# Variants of an antibody Fv against a Clostridium IrrE N-terminal-like domain-containing protein

## Target and site

The target is an IrrE N-terminal-like domain-containing protein from Clostridium, and the sequence used may represent a single domain of it. The site is largely helical, with adjoining strand and loop residues, and it mixes charged, polar and hydrophobic side chains.

Target sequence: MDNINIIVAKLINKYCTNDPFEIANEFGINTIMCPLGNIKGHYLIIANEKVFFINSDLSQIDKTIVCAAILGHTILYSDLTTFCLNLDFNKQIRQFIIELLDNIIL

Starting Fv: VH: QVQLVQSGAEVKKPGASVKVSCKASGYTLTYKSVHWVRQAPGQGLEWMGRIQLSSGKTKYAPRLQDRVTMTRDTSTSTVYMELSSLRSEDTAVYYCAREYELTGFYWGQGTTVTVSS VL: DVVMTQSPLSLPVTLGQPASISCKSSQSQQRDDNIVDLNWFQQRPGQSPRRLIYWNSNRASGVPDRFSGSGSGTDFTLKISRVEAEDVGVYYCMQEFNKRWTFGQGTRLEIK

Predicted starting complex, target first:
């Protein structure tokens, strides 16, 4: 497995952007904004495609951070179909977000 | 299982145009890029270009950019590739192809286009 | 313009023996730090292609572990550790750069 900073550099180079919404779109992943209560975001596999769900009540900055977190999770932790109802920000996911979003302060 | 279904075979005369369709079965193609690749008989794969379904943004191979047009219909989740001013060298199987994340890569069944007088 | 050159173009192999296919890019990427979106495809007779390897060394889902990719800079290799009858077909490398795809000319693998 490549180092996280190398993985992020590959993504930015491949898609010419660091915007996680644009990268998800290039992956063929739909993003849906909807109320999620206390949950920041997650993804589900629907009809063999991943769909990102992001809490519509978040600020735009937090939506971007959550999108980056979900994207990081799908890249770092799964080569198989998995269902994830909640997202956590472990050390690897935090590093992914920070590297992708130009050292954003979490 | 995701499948990309293309329109049927076409026979055209030199100077005509051809328009090939590609439709995904399953969930929506919104926010997805579709590429077109052709393969002349006995030859290798040649990239023609891509279109992003959600935005309609395109990028074409420089060799073909004056003759190729890619469009989409979001209401039917269908993309189209049109090649104009056909020549005998355009005889090929035309494929649509789609990436899905890092691991998914799907090809249509191919559409044979024959250009002959 | 990037050109991808494969060798050999024809590869007869005995069942159970290894096979190796080379792919060379005419120019290095803007960064030479292994940031190359290099793919390998297999096209069996009469079928659409399918992806075997992405990002130089990652096997696509459902691809047997006898297939491996490696390389860096401008030189890349696909290896099949033990060729099986189902491996007959044409193999293509493809580099993605700036959302453009550039294919190699193909390597025809046959069982002798």

Binder residues are labelled HC (heavy chain) or LC (light chain) and numbered sequentially along each chain, without an antibody numbering scheme. All structures and binding outcomes here are predictions, with no experimental measurements behind them. Each candidate is made from the parent, the best design up to that point, and is compared with it.

## CDR-H3

Candidate 1 carries HC p.Glu99Tyr, which exchanges an acid for an aromatic ring. The starting Fv cannot be placed reliably on the target, so the partners of this glutamate, like those of every starting residue, are unknown. The mutation is disfavored by the calculation. The candidate's placement is also uncertain, leaving no contacts to explain the result.

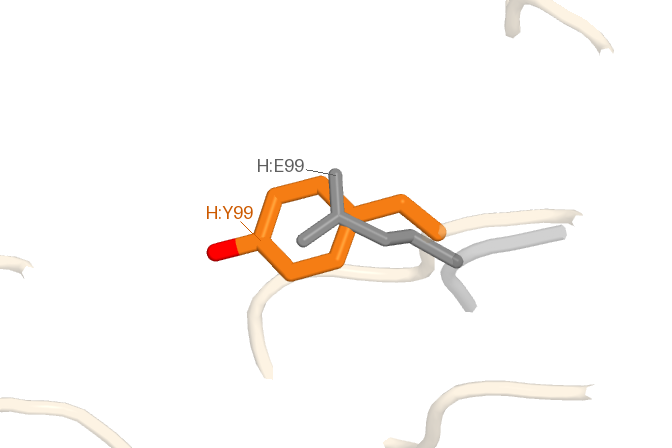
HC p.Glu99Tyr, with the old binder overlaid on the new pose, the old side chain gray and the new one orange; target residues, blue in close-ups, are too distant to appear here. Here and below, any dashes link polar atoms that lie close in one sampled model; the discussion ignores those that don't recur across predictions.

Candidate 2 combines HC p.Tyr100Trp and HC p.Glu101Trp, at neighboring positions with no assigned partners. It is a poorer predicted binder than the parent, and no dependable pose emerges. Adjacent indole rings may be too bulky for the loop, but their effects cannot be separated.

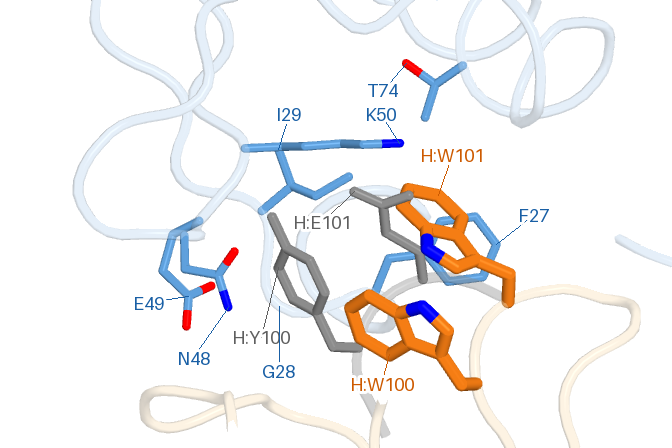
HC p.Tyr100Trp and HC p.Glu101Trp, with target residues including Phe27, Gly28, Ile29 and Lys50.

Candidate 3, HC p.Glu101Gly, removes the side chain of the same unplaced glutamate. The change is computed to be unfavorable. The binding mode remains unresolved, so lost charge and added loop flexibility are only possible causes.

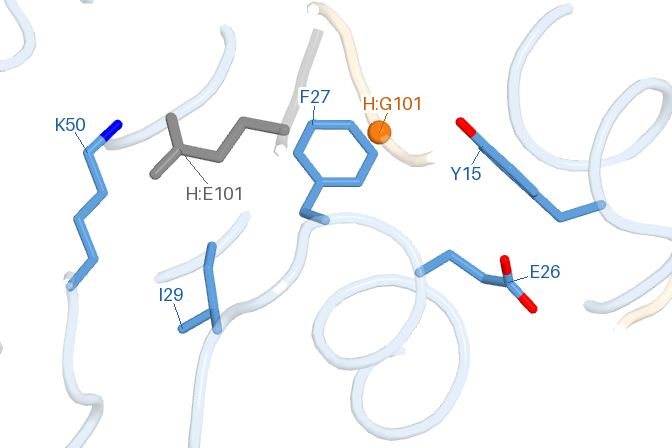
HC p.Glu101Gly, with target Tyr15, Glu26, Phe27, Ile29 and Lys50.

In candidate 4, HC p.Tyr100Gly deletes an aromatic side chain whose surroundings are undefined. This Fv is expected to be a weaker binder. It too lacks a trustworthy pose, although the ring could plausibly supply contact surface or support the loop.

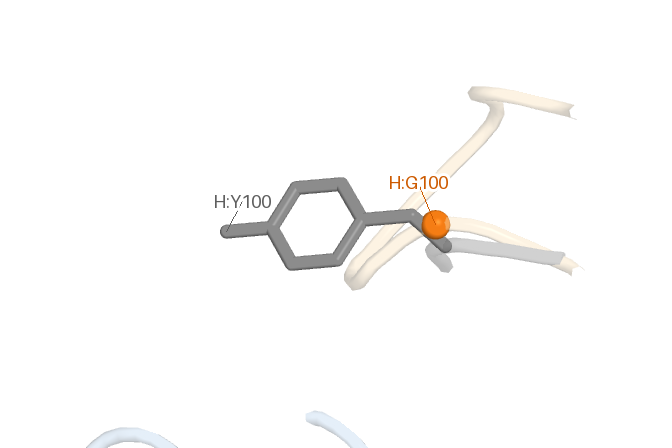
HC p.Tyr100Gly, with the old binder overlaid on the new pose and no target residue near enough to draw.

## CDR-L3 and CDR-H1

Candidate 5 introduces LC p.Asn98Val, replacing a polar amide of unknown contacts with a branched hydrophobic group. The calculation disfavors it. With the complex still uncertain, no structural reason can be given.

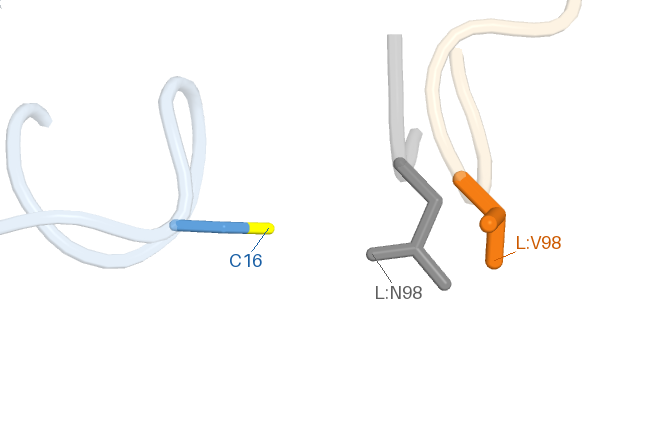
LC p.Asn98Val, with target Cys16.

Candidate 6 pairs HC p.Tyr31Thr with HC p.Ser33Arg, shrinking one residue and adding length and charge to another, neither with known partners. The pair gives a poorer predicted binder. Its pose is unreliable, and either mutation could be responsible. The starting Fv remains the parent.

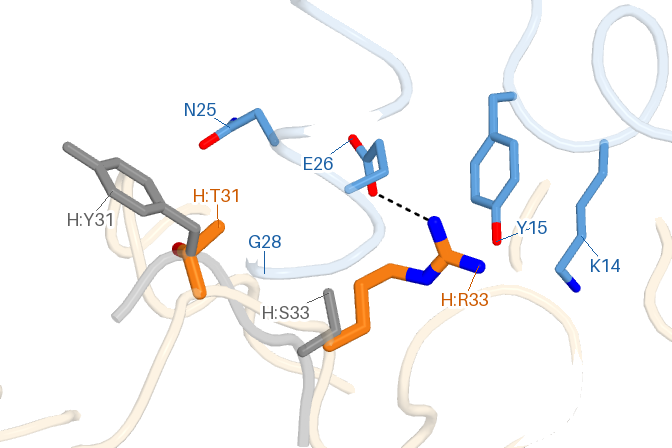
HC p.Tyr31Thr and HC p.Ser33Arg, with the old binder overlaid on the new pose, beside target Lys14, Tyr15, Asn25, Glu26 and Gly28.

Candidate 7 carries LC p.Glu96Asp, which shortens an acid of unknown contacts by one methylene group. It is strongly favored by the calculation and becomes the parent. The Fv now has a defined pose, in which LC Asp96 lies against target Lys14 and forms a salt bridge with it. Because the charge is unchanged, geometry is the likely cause: the shorter side chain may present its carboxylate at a better distance from the lysine.

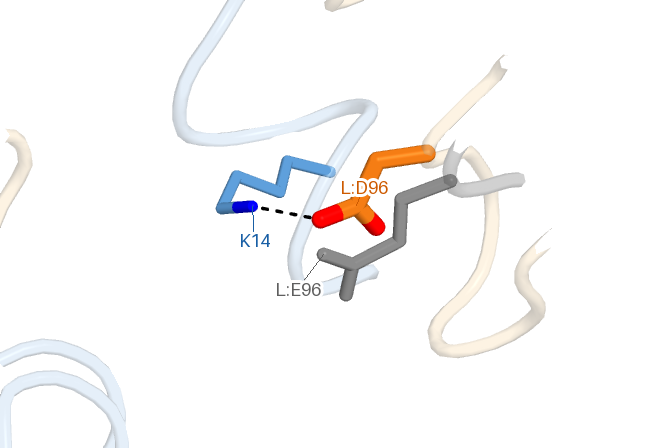
LC p.Glu96Asp, with target Lys14.

Candidate 8 adds LC p.Asn98Asp. In the parent, the asparagine rests against target Cys16 and shares a main-chain hydrogen bond with target Asn13. Predicted binding is essentially unchanged, and the parent is retained. The aspartate keeps these contacts and also bonds, backbone to backbone, with target Lys14. Such bonds do not require the side-chain amide, which may explain why an acid of similar shape is tolerated.

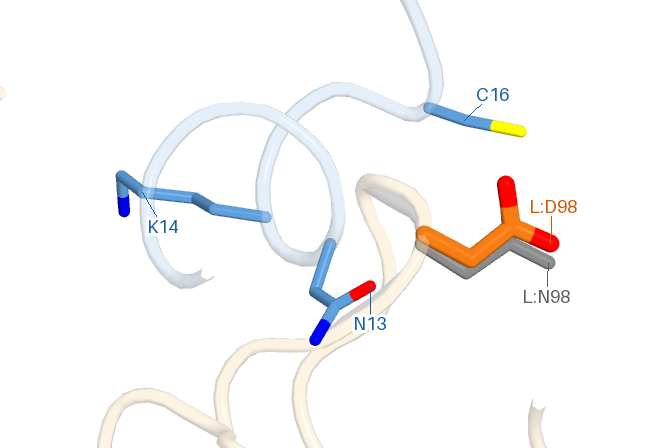
LC p.Asn98Asp, with target Asn13, Lys14 and Cys16.

In candidate 9, HC p.Lys32Gly removes a lysine that only grazes target Gly28. This Fv is expected to be a much stronger binder, and the mutation is carried forward. The glycine backbone hydrogen-bonds to target Asn25, including to its main chain. Nearby, HC Tyr27 comes to rest on target Glu49, and HC Tyr31 on target Gly28 and Ile29. Losing the side chain probably lets CDR-H1 approach more closely, helped perhaps by the wider range of backbone angles open to glycine.

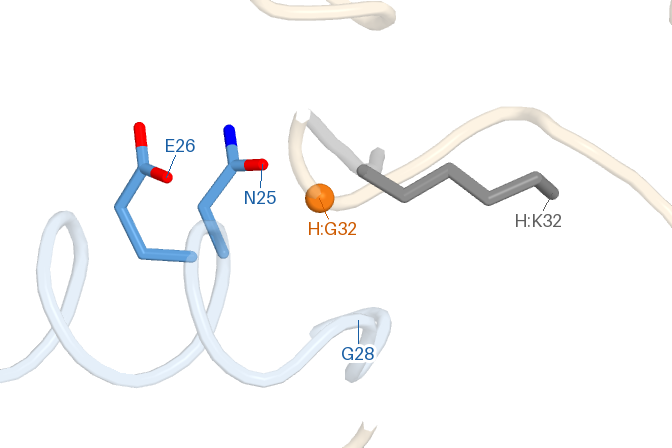
HC p.Lys32Gly, with target Asn25, Glu26 and Gly28.

Candidate 10 combines HC p.Gly32Thr and LC p.Asp96Tyr, replacing the glycine bonded to target Asn25 and the aspartate paired with target Lys14. The combination is computed to be unfavorable and is dropped. HC Thr32 merely brushes target Asn25, Glu26 and Gly28, while LC Tyr96 touches target Lys14 without a salt bridge. LC Asn56 also loses its hydrogen bond to target Lys10.

Contacts gained elsewhere apparently do not compensate: HC Gln52 meets target Asn25, HC Arg98 forms a salt bridge with target Glu49, and HC Glu99 hydrogen-bonds to target Tyr15. The lost backbone bonds and the lost charge pair are both plausible causes, and their shares are unknown.

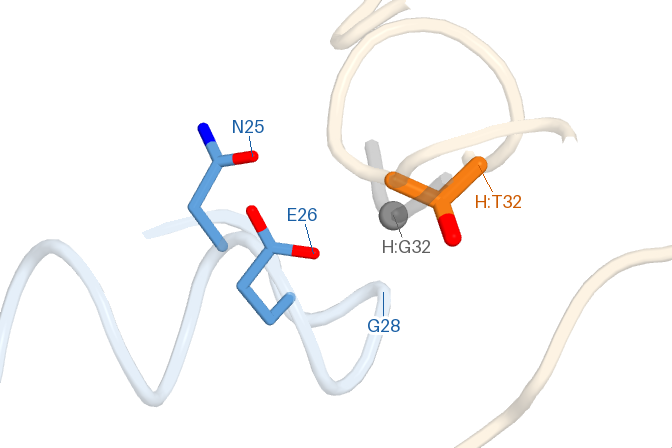
HC p.Gly32Thr, with target Asn25, Glu26 and Gly28.

## Contacts around target Phe27, Asn25 and Asn13

Candidate 11 carries HC p.Glu101Gly and LC p.Asn98Arg. The glutamate lies against target Phe27 and Ile29, shares a backbone hydrogen bond with the former, and forms a salt bridge with target Lys50. The asparagine contacts target Asn13 and Cys16. The calculation has no clear preference, so the parent stays.

HC Gly101 keeps only the backbone bond. LC Arg98 preserves the asparagine's contacts and adds a main-chain bond to target Lys14. Elsewhere, LC Ile35 gains contact with target Lys10 and HC Leu102 loses contact with target Phe27. Gains and losses may cancel, and since HC p.Glu101Gly alone is disfavored in the starting Fv, this result does not show that the side chain is dispensable.

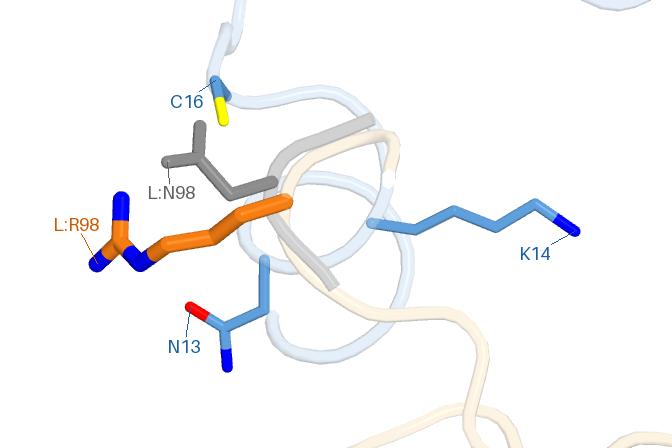
LC p.Asn98Arg, with target Asn13, Lys14 and Cys16.

Candidate 12, HC p.Ser54Thr, alters a CDR-H2 serine that hydrogen-bonds to target Asn25. It is a comparable predicted binder and is not carried forward. Threonine bonds to the same residue, suggesting that the hydroxyl serves equally well and the extra methyl group matters little.

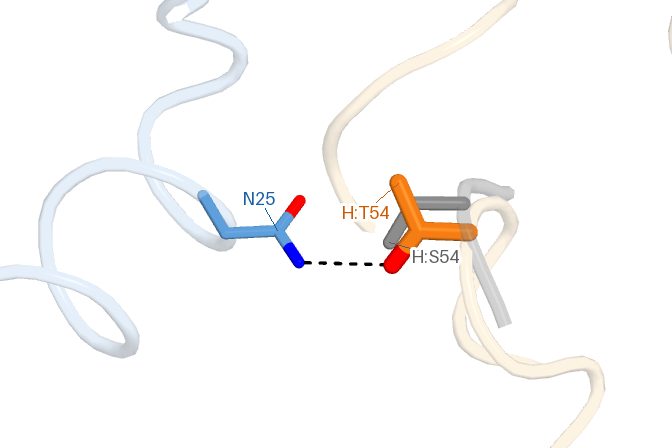
HC p.Ser54Thr, with target Asn25.

In candidate 13, LC p.Phe97Gly removes a ring that leans on target Asn13. The mutation is computed to be about neutral, leaving the parent in place. Glycine makes only marginal contact with target Asn13 and Lys14, and hydrogen bonds from LC Ile35 to target Asn13 and from LC Asn56 to target Lys10 disappear. The contacts do not explain why these losses cost so little.

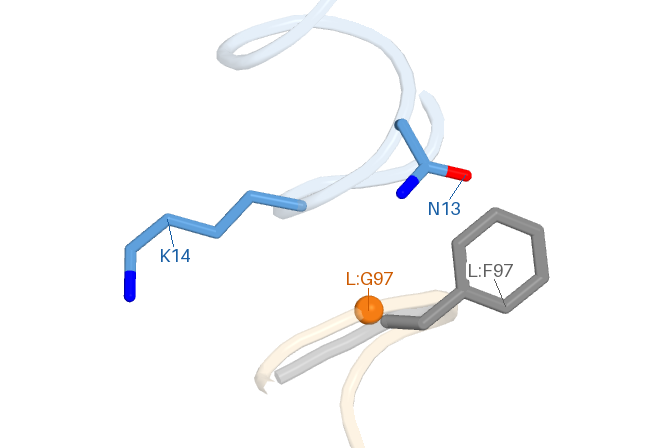
LC p.Phe97Gly, with target Asn13 and Lys14.

## Heavy-chain loops around target Ile29

Candidate 14 combines HC p.Glu101Leu and HC p.Thr103Glu. The parent's glutamate contacts target Phe27 and Ile29 and pairs with target Lys50, whereas its threonine has no consistent target partner. The candidate is a better predicted binder and becomes the parent.

HC Leu101 gives up the salt bridge but retains both hydrophobic contacts and the backbone bond to target Phe27. HC Glu103 just reaches target Ser78, and LC Ile35 gains contact with target Ile6. Leucine may suit the nonpolar patch better than a carboxylate, which is costly to shield from water, while offering surface that glycine lacks. Neither mutation is tested alone, however, so the gain belongs to the pair.

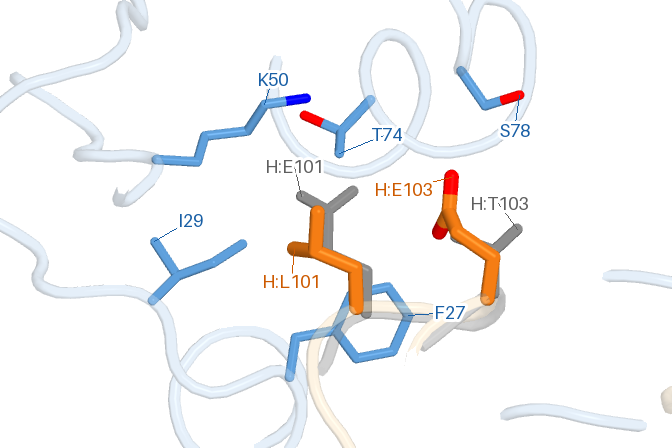
HC p.Glu101Leu and HC p.Thr103Glu, with target Phe27, Ile29, Lys50, Thr74 and Ser78.

Candidate 15 introduces HC p.Tyr31Phe. The tyrosine lies across target Gly28, Ile29 and Asn30 and hydrogen-bonds to the last of these. Binding is expected to be much the same, and the parent is kept. Phenylalanine covers the same residues without the hydrogen bond, while LC Ile35 loses contact with target Ile6. The ring therefore seems to matter more than its hydroxyl.

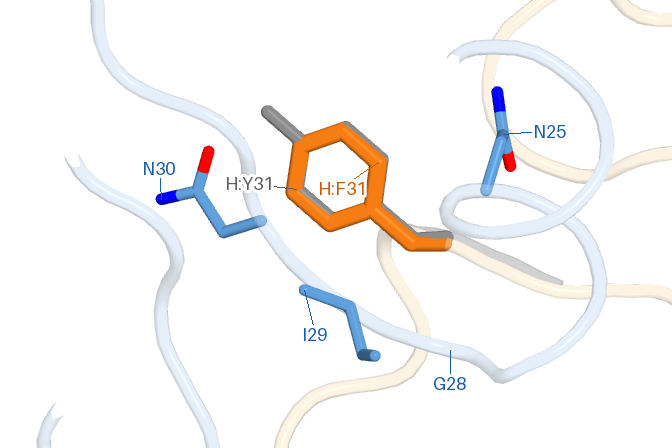
HC p.Tyr31Phe, with target Asn25, Gly28, Ile29 and Asn30.

## The whole interface

Candidate 14 is the best design overall, carrying LC p.Glu96Asp, HC p.Lys32Gly, HC p.Glu101Leu and HC p.Thr103Glu. It is a far better predicted binder than the starting Fv, and its interface is modelled with confidence.

Final Fv: VH: QVQLVQSGAEVKKPGASVKVSCKASGYTLTYGSVHWVRQAPGQGLEWMGRIQLSSGKTKYAPRLQDRVTMTRDTSTSTVYMELSSLRSEDTAVYYCAREYLLEGFYWGQGTTVTVSS VL: DVVMTQSPLSLPVTLGQPASISCKSSQSQQRDDNIVDLNWFQQRPGQSPRRLIYWNSNRASGVPDRFSGSGSGTDFTLKISRVEAEDVGVYYCMQDFNKRWTFGQGTRLEIK

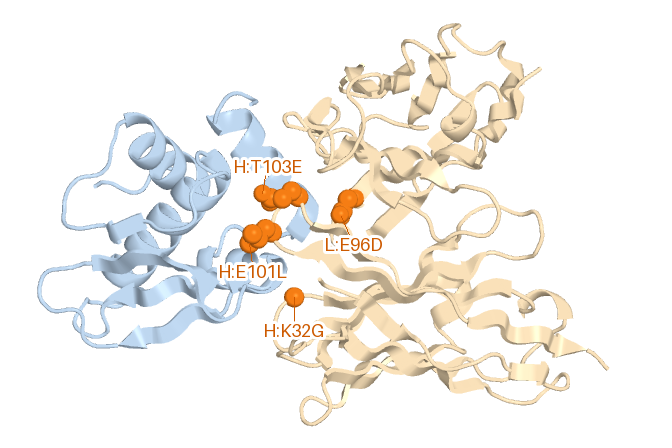
The whole final complex, with the target pale blue, the binder pale orange and side chains that differ from the start as orange spheres.

The predictions favor acidic side chains around target Lys14, which forms salt bridges with LC Asp96, LC Asp37 and HC Glu99. Length matters as well as charge, since aspartate is strongly preferred to glutamate at LC position 96. They also strongly favor glycine over lysine at HC position 32, where the backbone meets target Asn25. Polar partners surround this contact: HC Ser54 bonds to target Asn25, while HC Ser33, HC Arg50 and HC Gln52 engage target Glu26.

Aromatic and aliphatic residues carry much of the remaining modelled interface. HC Tyr31 and HC Tyr100 meet target Gly28, HC Leu101 covers target Phe27 and Ile29, and HC Leu102 touches target Phe27 and Ile75. LC Ile35 and LC Trp55 lie along the target helix around Lys10, and LC Asn98 and LC Lys99 bond to the target backbone near its end. Many of these positions are never varied, so their roles rest on the model alone.

The calculation tolerates phenylalanine at HC position 31, threonine at HC position 54, glycine at LC position 97 and aspartate at LC position 98. It argues against combining HC Thr32 with LC Tyr96. In the starting background it also disfavors HC Tyr99, glycine at HC position 100 or 101, tryptophan at both, LC Val98, and HC Thr31 with HC Arg33. Overall, the predictions favor a short acid facing target Lys14, an unobstructed backbone beside target Asn25, and nonpolar surface over target Phe27 to Ile29.